# Substitutions in a nanobody directed at an SMI1/KNR4 family protein

A phenylalanine at the end of a helix lay at the heart of the chosen site on this SMI1/KNR4 family protein from Eubacteriales, between the N-terminal strand and a leucine-rich helical surface. All structures and binding outcomes described here were estimated by computation, and none was measured.

Target sequence: MKLILRLLSIDKIEDFEKIYRMVLPEKYKLFIIEFGGGYFGYANIYSLDNSSNYFIMKHKSFVPNVYLPIADNGCGDFYVLKCNGEYCSDKIYYYTHDSQEITETAYHDILEYLLDVGLKAL

Starting nanobody (VHH) sequence: QVQLVESGGGLVQAGGSLRLSCAASGFTFGIKAMWWYRQAPGKEREWVAAIFLSRGYTWYADSVKGRFTISRDNAKNTVYLQMNSLKPEDTAVYYCNVLVDTDDGELEAYWGQGTQVTVSA

Backbone model:
Amino acid sequence: MKLILRLLSIDKIEDFEKIYRMVLPEKYKLFIIEFGGGYFGYANIYSLDNSSNYFIMKHKSFVPNVYLPIADNGCGDFYVLKCNGEYCSDKIYYYTHDSQEITETAYHDILEYLLDVGLKAL
Amino acid sequence: QVQLVESGGGLVQAGGSLRLSCAASGFTFGIKAMWWYRQAPGKEREWVAAIFLSRGYTWYADSVKGRFTISRDNAKNTVYLQMNSLKPEDTAVYYCNVLVDTDDGELEAYWGQGTQVTVSA
Repeated sequence: MKLILRLLSIDKIEDFEKIYRMVLPEKYKLFIIEFGGGYFGYANIYSLDNSSNYFIMKHKSFVPNVYLPIADNGCGDFYVLKCNGEYCSDKIYYYTHDSQEITETAYHDILEYLLDVGLKAL
Repeated sequence: QVQLVESGGGLVQAGGSLRLSCAASGFTFGIKAMWWYRQAPGKEREWVAAIFLSRGYTWYADSVKGRFTISRDNAKNTVYLQMNSLKPEDTAVYYCNVLVDTDDGELEAYWGQGTQVTVSA
């Protein structure tokens, strides 16, 4: 299983939140601090580093404005957080590109997503 | 080569307790995370608990929260899963996993062979 990580300093996470006026959920921030963005098996986790080819805001226009895309499956679908104003919650939603619909997943946070989608891809 | 050995499984009555161990050996890499999943016959894998090294952050599936506790002995590179208030639906093979750094800046995941837990009514 190929895993590619790019470590991200806490400063860059704080800069991202200030620039884009967001409050990211704590479990997501802990994940990004520990693992960064990258490939986790079949999951492509977007980076908060604006110098990355996988910078999260490069994908923002593909989903409705209240959602923040945090990952894709390499098939054009997105996993997204729902944001109420500035505050984004941990719950993971799924955006299907074919139907342009948002559905709720069973994943309460990005760790559940990674464990099931990224690492379970046996 | 990294090896994982799970132990501590067995047969227990409902309401009882078991403590699973997962020992990692054969490593020269930094360990980033360790976790448990379980699989019952005819069912899909279910993530149970995880622990992340840098801050000791722990995660639990809702089905086990409050009953199971994951912990680590850093000196032994061993993870424990304390399982209390066991129910028949906890019956499964329990697998531990480890995520380690590699020399080329990538991470690799390793799985153990599993340990059987059977909870009788």

Residues were numbered sequentially along each chain, without an antibody numbering scheme. Each step modified the best design so far, termed the reference, and was compared with it. All substitutions were in the binder.

## Step 1: A33S and Y57H

The A33S/Y57H variant was predicted to bind the target worse. In CDR1, A33 had only grazed target F35, whereas Y57 in CDR2 had packed against target K27, L30 and L111. The variant had no reliable pose. Histidine may have covered that patch less well, although A33S could also have contributed.

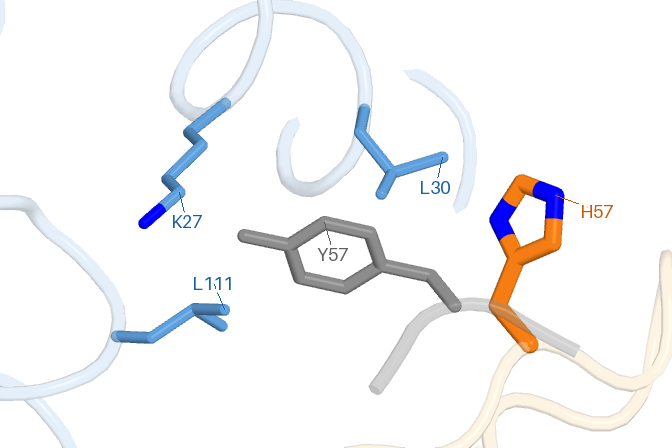
Y57H beside target K27, L30 and L111, with the old side chain gray, the new one orange and target residues blue. The close-ups each come from a single predicted structure, whose polar contacts are dashed; the discussion ignores those that don't recur across predictions.

## Step 2: S54K

Predicted affinity was reduced after S54K. This CDR2 serine had hydrogen-bonded to target E34. Lysine might have paired with the glutamate, but no dependable complex emerged, suggesting that its length outweighed its complementary charge.

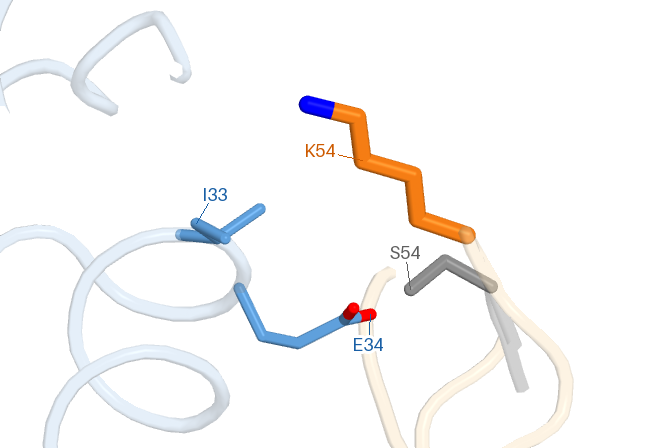
S54K beside target I33 and E34.

## Step 3: L53P

L53P probably left the binder attached less tightly, according to the model. L53 had scarcely reached target E34, so lost contacts offered little explanation, and the new pose was uncertain. Proline may have distorted the surrounding CDR2 backbone.

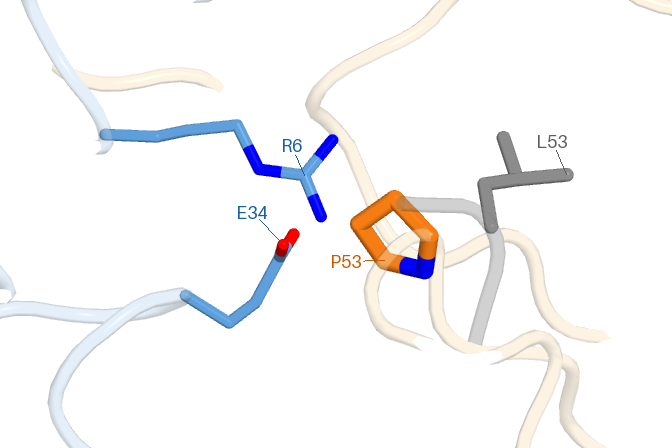
L53P near target R6 and E34.

## Step 4: K32Y, W35Q, S54N and W59R

In terms of predicted binding, K32Y, W35Q, S54N and W59R together were a large setback. Binder W35 had rested on target L115 and L119, and W59 on target E112 and L115, while K32 and S54 lay by target E34. The variant could not be placed reliably. Replacing both tryptophans with polar residues plausibly stripped cover from the leucines, but no substitution was isolated.

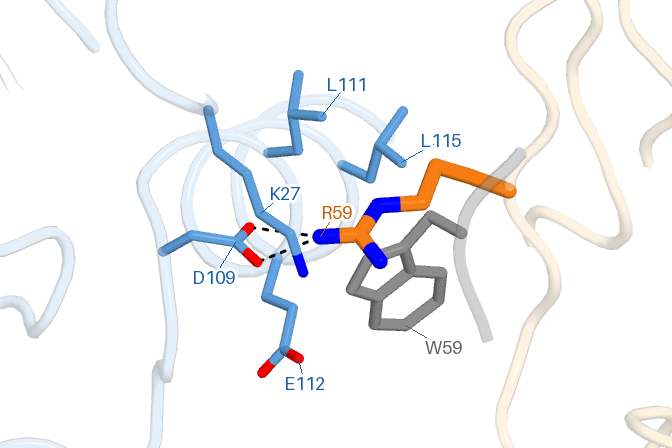
W59R with target K27, L111, E112 and L115.

## Step 5: E108D

With E108D, the binder was expected to bind more tightly, and this variant became the reference. The CDR3 glutamate had made no steady contact, whereas aspartate packed against target K2, perhaps because the shorter side chain held its charge nearer the lysine. Binder K32 also gained packing on target E34, and framework Y37 gained hydrogen bonds to the backbone of target L115 and K120.

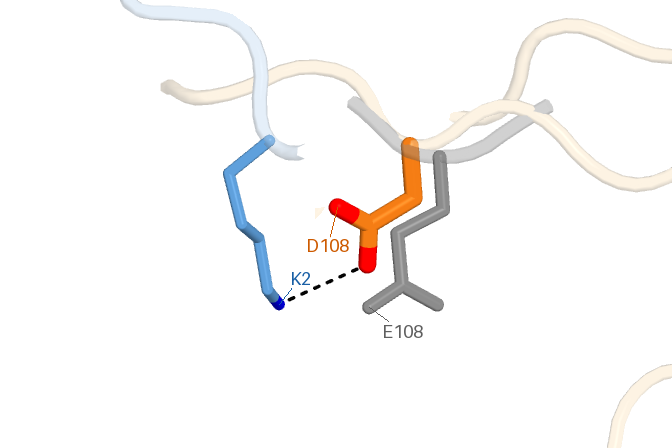
E108D beside target K2.

## Step 6: K32V

The K32V variant bound worse in the prediction. In CDR1, K32 had formed a salt bridge with target E34, hydrogen-bonded to its backbone and packed against it and F35. Valine kept only the F35 contact. The pose shifted, creating some contacts elsewhere but breaking the hydrogen bonds of binder Y37 and separating binder W35 from target L119. The long, charged side chain had apparently helped to anchor the binder.

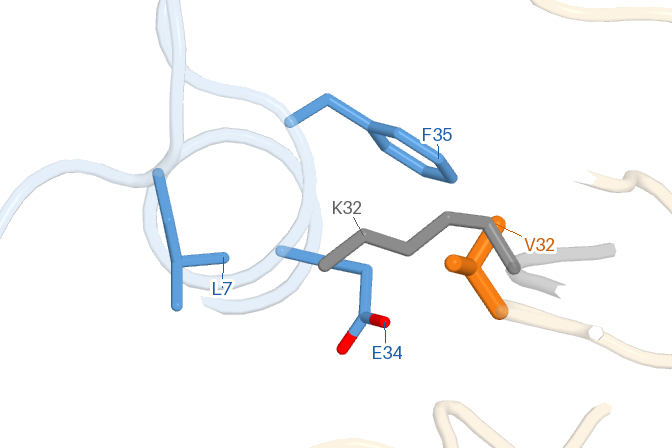
K32V with target L7, E34 and F35.

## Step 7: S54E, Y57T, L107E and A109S

Computed affinity fell sharply after S54E, Y57T, L107E and A109S, and no credible pose remained. Binder L107 had paired with the backbone of target L3 and packed on L5 and F35, a hydrophobic setting ill suited to glutamate. S54E put an acid near target E34, and Y57T removed a ring from target L30, while A109 had lacked steady contacts. Their individual costs could not be separated.

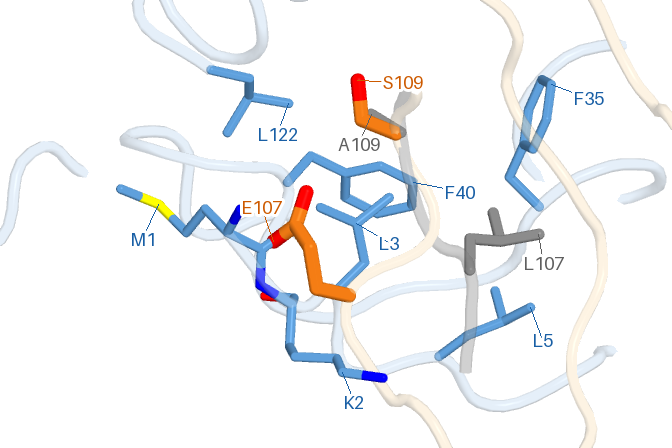
L107E and A109S, overlaid on the reference pose, with target M1, L3, L5 and F35.

## Step 8: K32L

K32L was predicted to leave the binder far less tightly bound, and its position on the target was unresolved. Like valine, leucine could offer target E34 neither a charge nor a side-chain hydrogen bond. The contacts did not explain why it fared worse than valine.

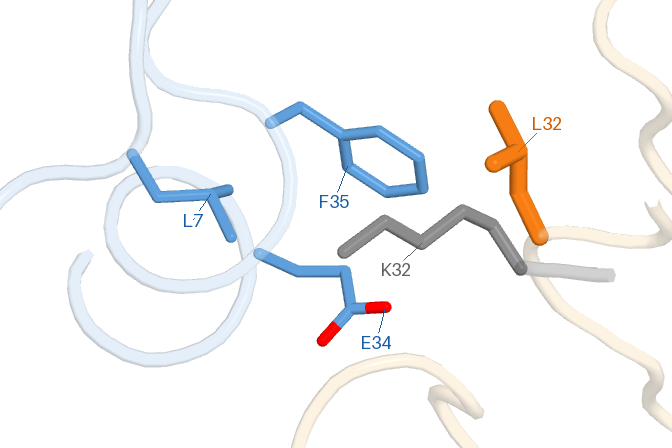
K32L with target L7, E34 and F35.

## Step 9: A50V and F52W

For modelled binding, A50V with F52W was a long way behind the reference. In CDR2, A50 had lightly touched target L115, and F52 had packed on target F35 and L111. Both replacements added bulk, so crowding was a plausible cause, although no trustworthy pose was available to confirm it.

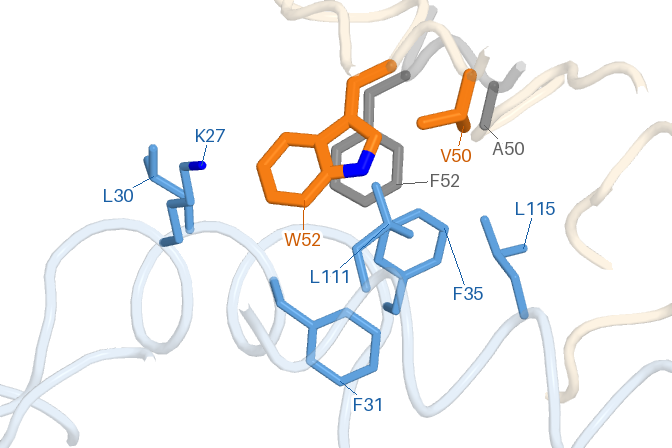
A50V and F52W with target L30, F35, L111 and L115.

## Step 10: D108W

With D108W, the binder was expected to bind much less tightly. The aspartate had lain against target K2, and the variant had no well-defined pose. A bulky, uncharged ring presumably suited that lysine less well than a small acid.

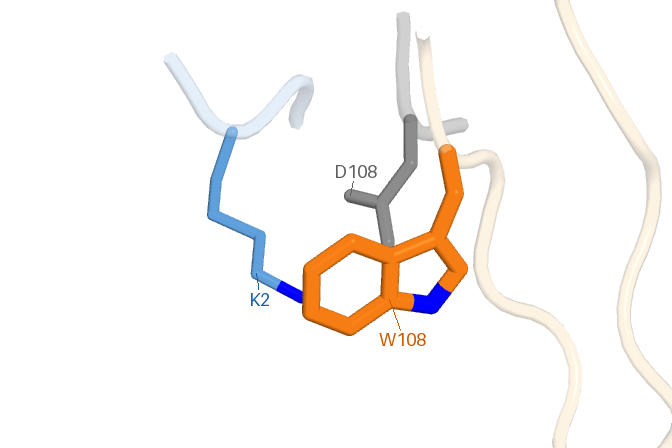
D108W, overlaid on the reference pose, beside target K2.

## Step 11: K32R and A33L

The K32R/A33L variant was predicted to bind better and replaced the reference. R32 retained the hydrogen bond to the backbone of target E34 and the packing on F35, while the salt bridge with E34 passed to binder R55. L33 packed on target F35, which alanine had only brushed, and binder L99 gained contact with target L119. The pair seemed to add hydrophobic contact while preserving polar anchoring, though neither was tested alone.

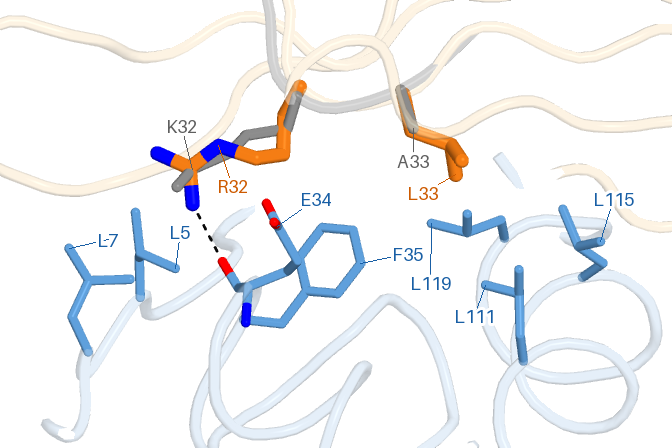
K32R and A33L with target E34, F35 and nearby leucines.

## Step 12: F52L, Y57F, G105D and A109L

Predicted affinity improved after F52L, Y57F, G105D and A109L, and all were carried forward. L52 kept contact with target E34 and F35 while exchanging L111 for L30. F57 covered target K27, L30 and L111, where the reference tyrosine had reached only L30. In CDR3, formerly glancing contacts became backbone hydrogen bonds, from D105 to target L5 and from L109 to target M1, on which L109 also packed. This extended strand pairing may have helped, but the gain belonged to the set.

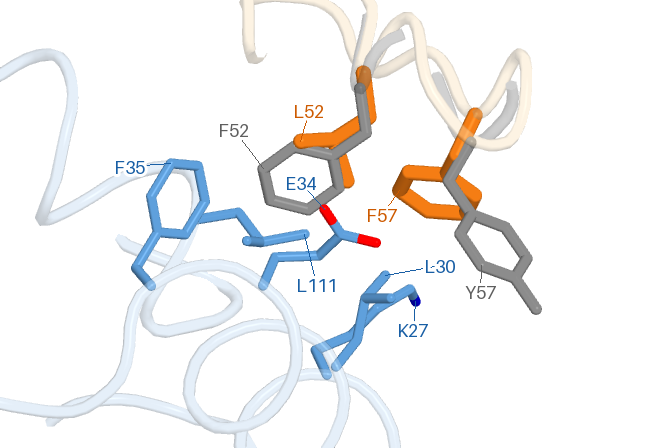
F52L and Y57F with target K27, L30, E34, F35 and L111.

## Step 13: F57Y and L99R

F57Y with L99R probably weakened binding greatly, as modelled, and gave no reliable pose. Tyrosine had occupied position 57 in earlier references, so suspicion fell on L99R, which put a charge where a CDR3 leucine had packed against target L119.

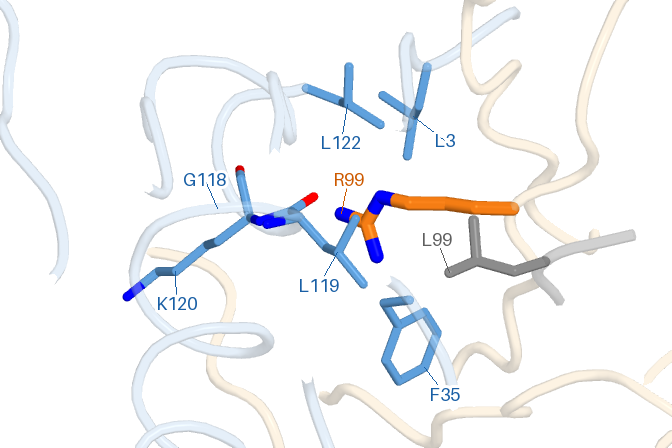
L99R, overlaid on the reference pose, with target L3, F35, L119 and L122.

## Step 14: L99R and L109P

In terms of predicted binding, L99R with L109P was a severe loss, and the pose was indeterminate. The recurrence of L99R strengthened the case against a charge beside target L119. However, proline lacks an amide hydrogen and could also have disrupted the backbone pairing of binder L109 with target M1.

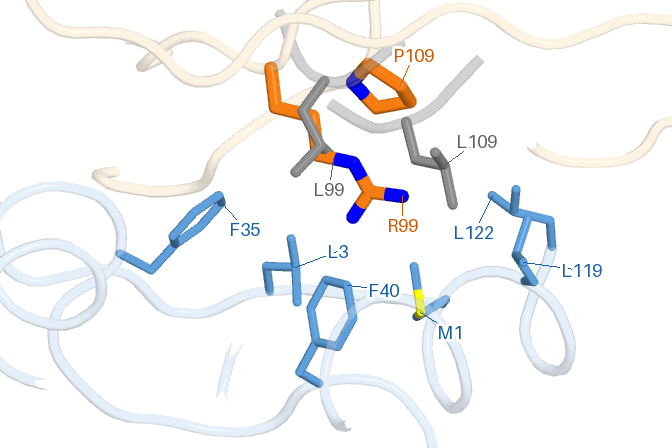
L99R and L109P with target M1, L3, F35 and L119.

## Step 15: L52M and S54G

With L52M and S54G, the binder was expected to bind about as tightly, and the reference was kept. M52 retained target L30 and E34 but lost F35, as did binder L33, and G54 gave up the hydrogen bond to target E34. Binder R32 gained a salt bridge with E34, and D105 reached target L7, possibly offsetting these losses.

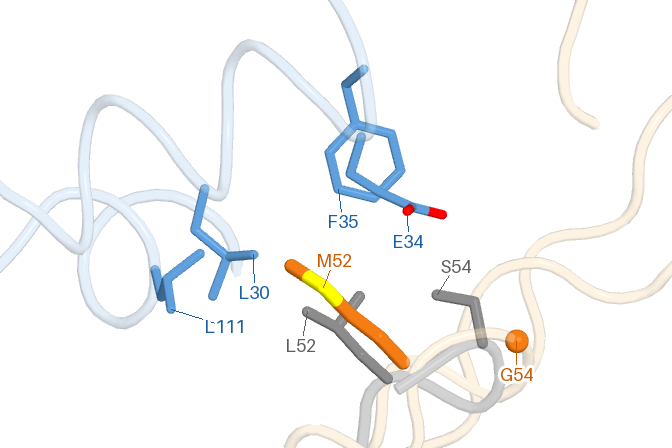
L52M and S54G with target L30, E34, F35 and L111.

## Step 16: F57Y and D101Q

The F57Y/D101Q variant was computed to bind better and became the reference. Y57 covered target K27, L30 and L111 just as phenylalanine had, and CDR3 position 101 made no steady contact before or after, so local contacts did not explain the gain. Elsewhere, binder R32 formed a salt bridge with target E34 and D105 packed on target L7, while R32 and L33 lost their packing on target F35.

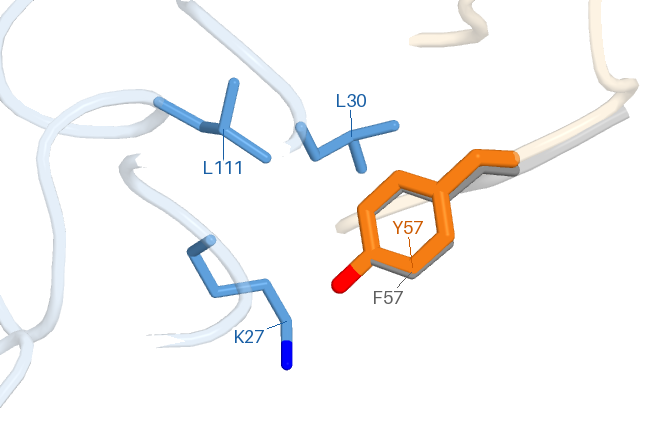
F57Y with target K27, L30 and L111.

## The resulting design and the preferences of the site

The best design came from step 16. It carried K32R, A33L, F52L, D101Q, G105D, E108D and A109L, with tyrosine restored at position 57. Its interface was modelled with confidence, and it was predicted to bind far better than the starting nanobody.

Final sequence: QVQLVESGGGLVQAGGSLRLSCAASGFTFGIRLMWWYRQAPGKEREWVAAILLSRGYTWYADSVKGRFTISRDNAKNTVYLQMNSLKPEDTAVYYCNVLVQTDDDELDLYWGQGTQVTVSA

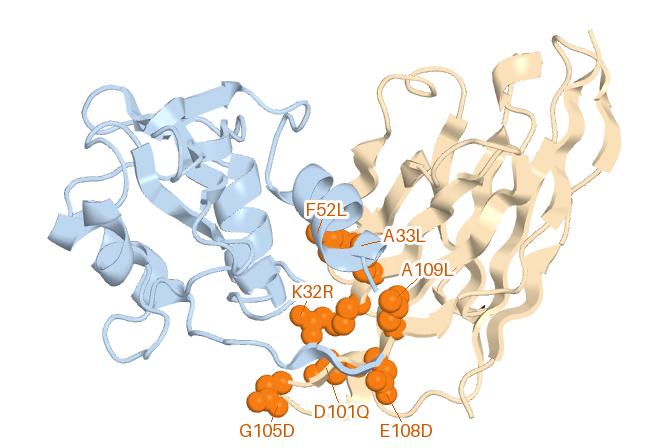
The final complex, with the target pale blue, the binder pale orange and side chains differing from the start as orange spheres.

The predictions favored hydrophobic cover for the target helices. Binder W35, W47, W59 and L99 lay over target L115 and L119, with framework Y37 hydrogen-bonded to the backbone nearby. Tyrosine or phenylalanine at position 57 covered target K27, L30 and L111, and moderately sized hydrophobic residues at positions 52 and 107 met target F35.

Charge was favored at particular partners. Target E34 suited lysine or arginine at binder position 32 and a small neighbor at 54, whose hydrogen bond appeared dispensable. Target K2 suited the acids E106 and D108. Along the N-terminal strand, the preferred CDR3 paired the backbone of binder positions 105, 107 and 109 with target L5, L3 and M1.

The predictions disfavored valine or leucine at binder position 32, proline at 53, lysine at 54 and tryptophan at 108. On the weaker evidence of combined substitutions, they also argued against added bulk at 50 and 52, proline at 109, and polar or charged replacements at 35, 57, 59, 99 and 107.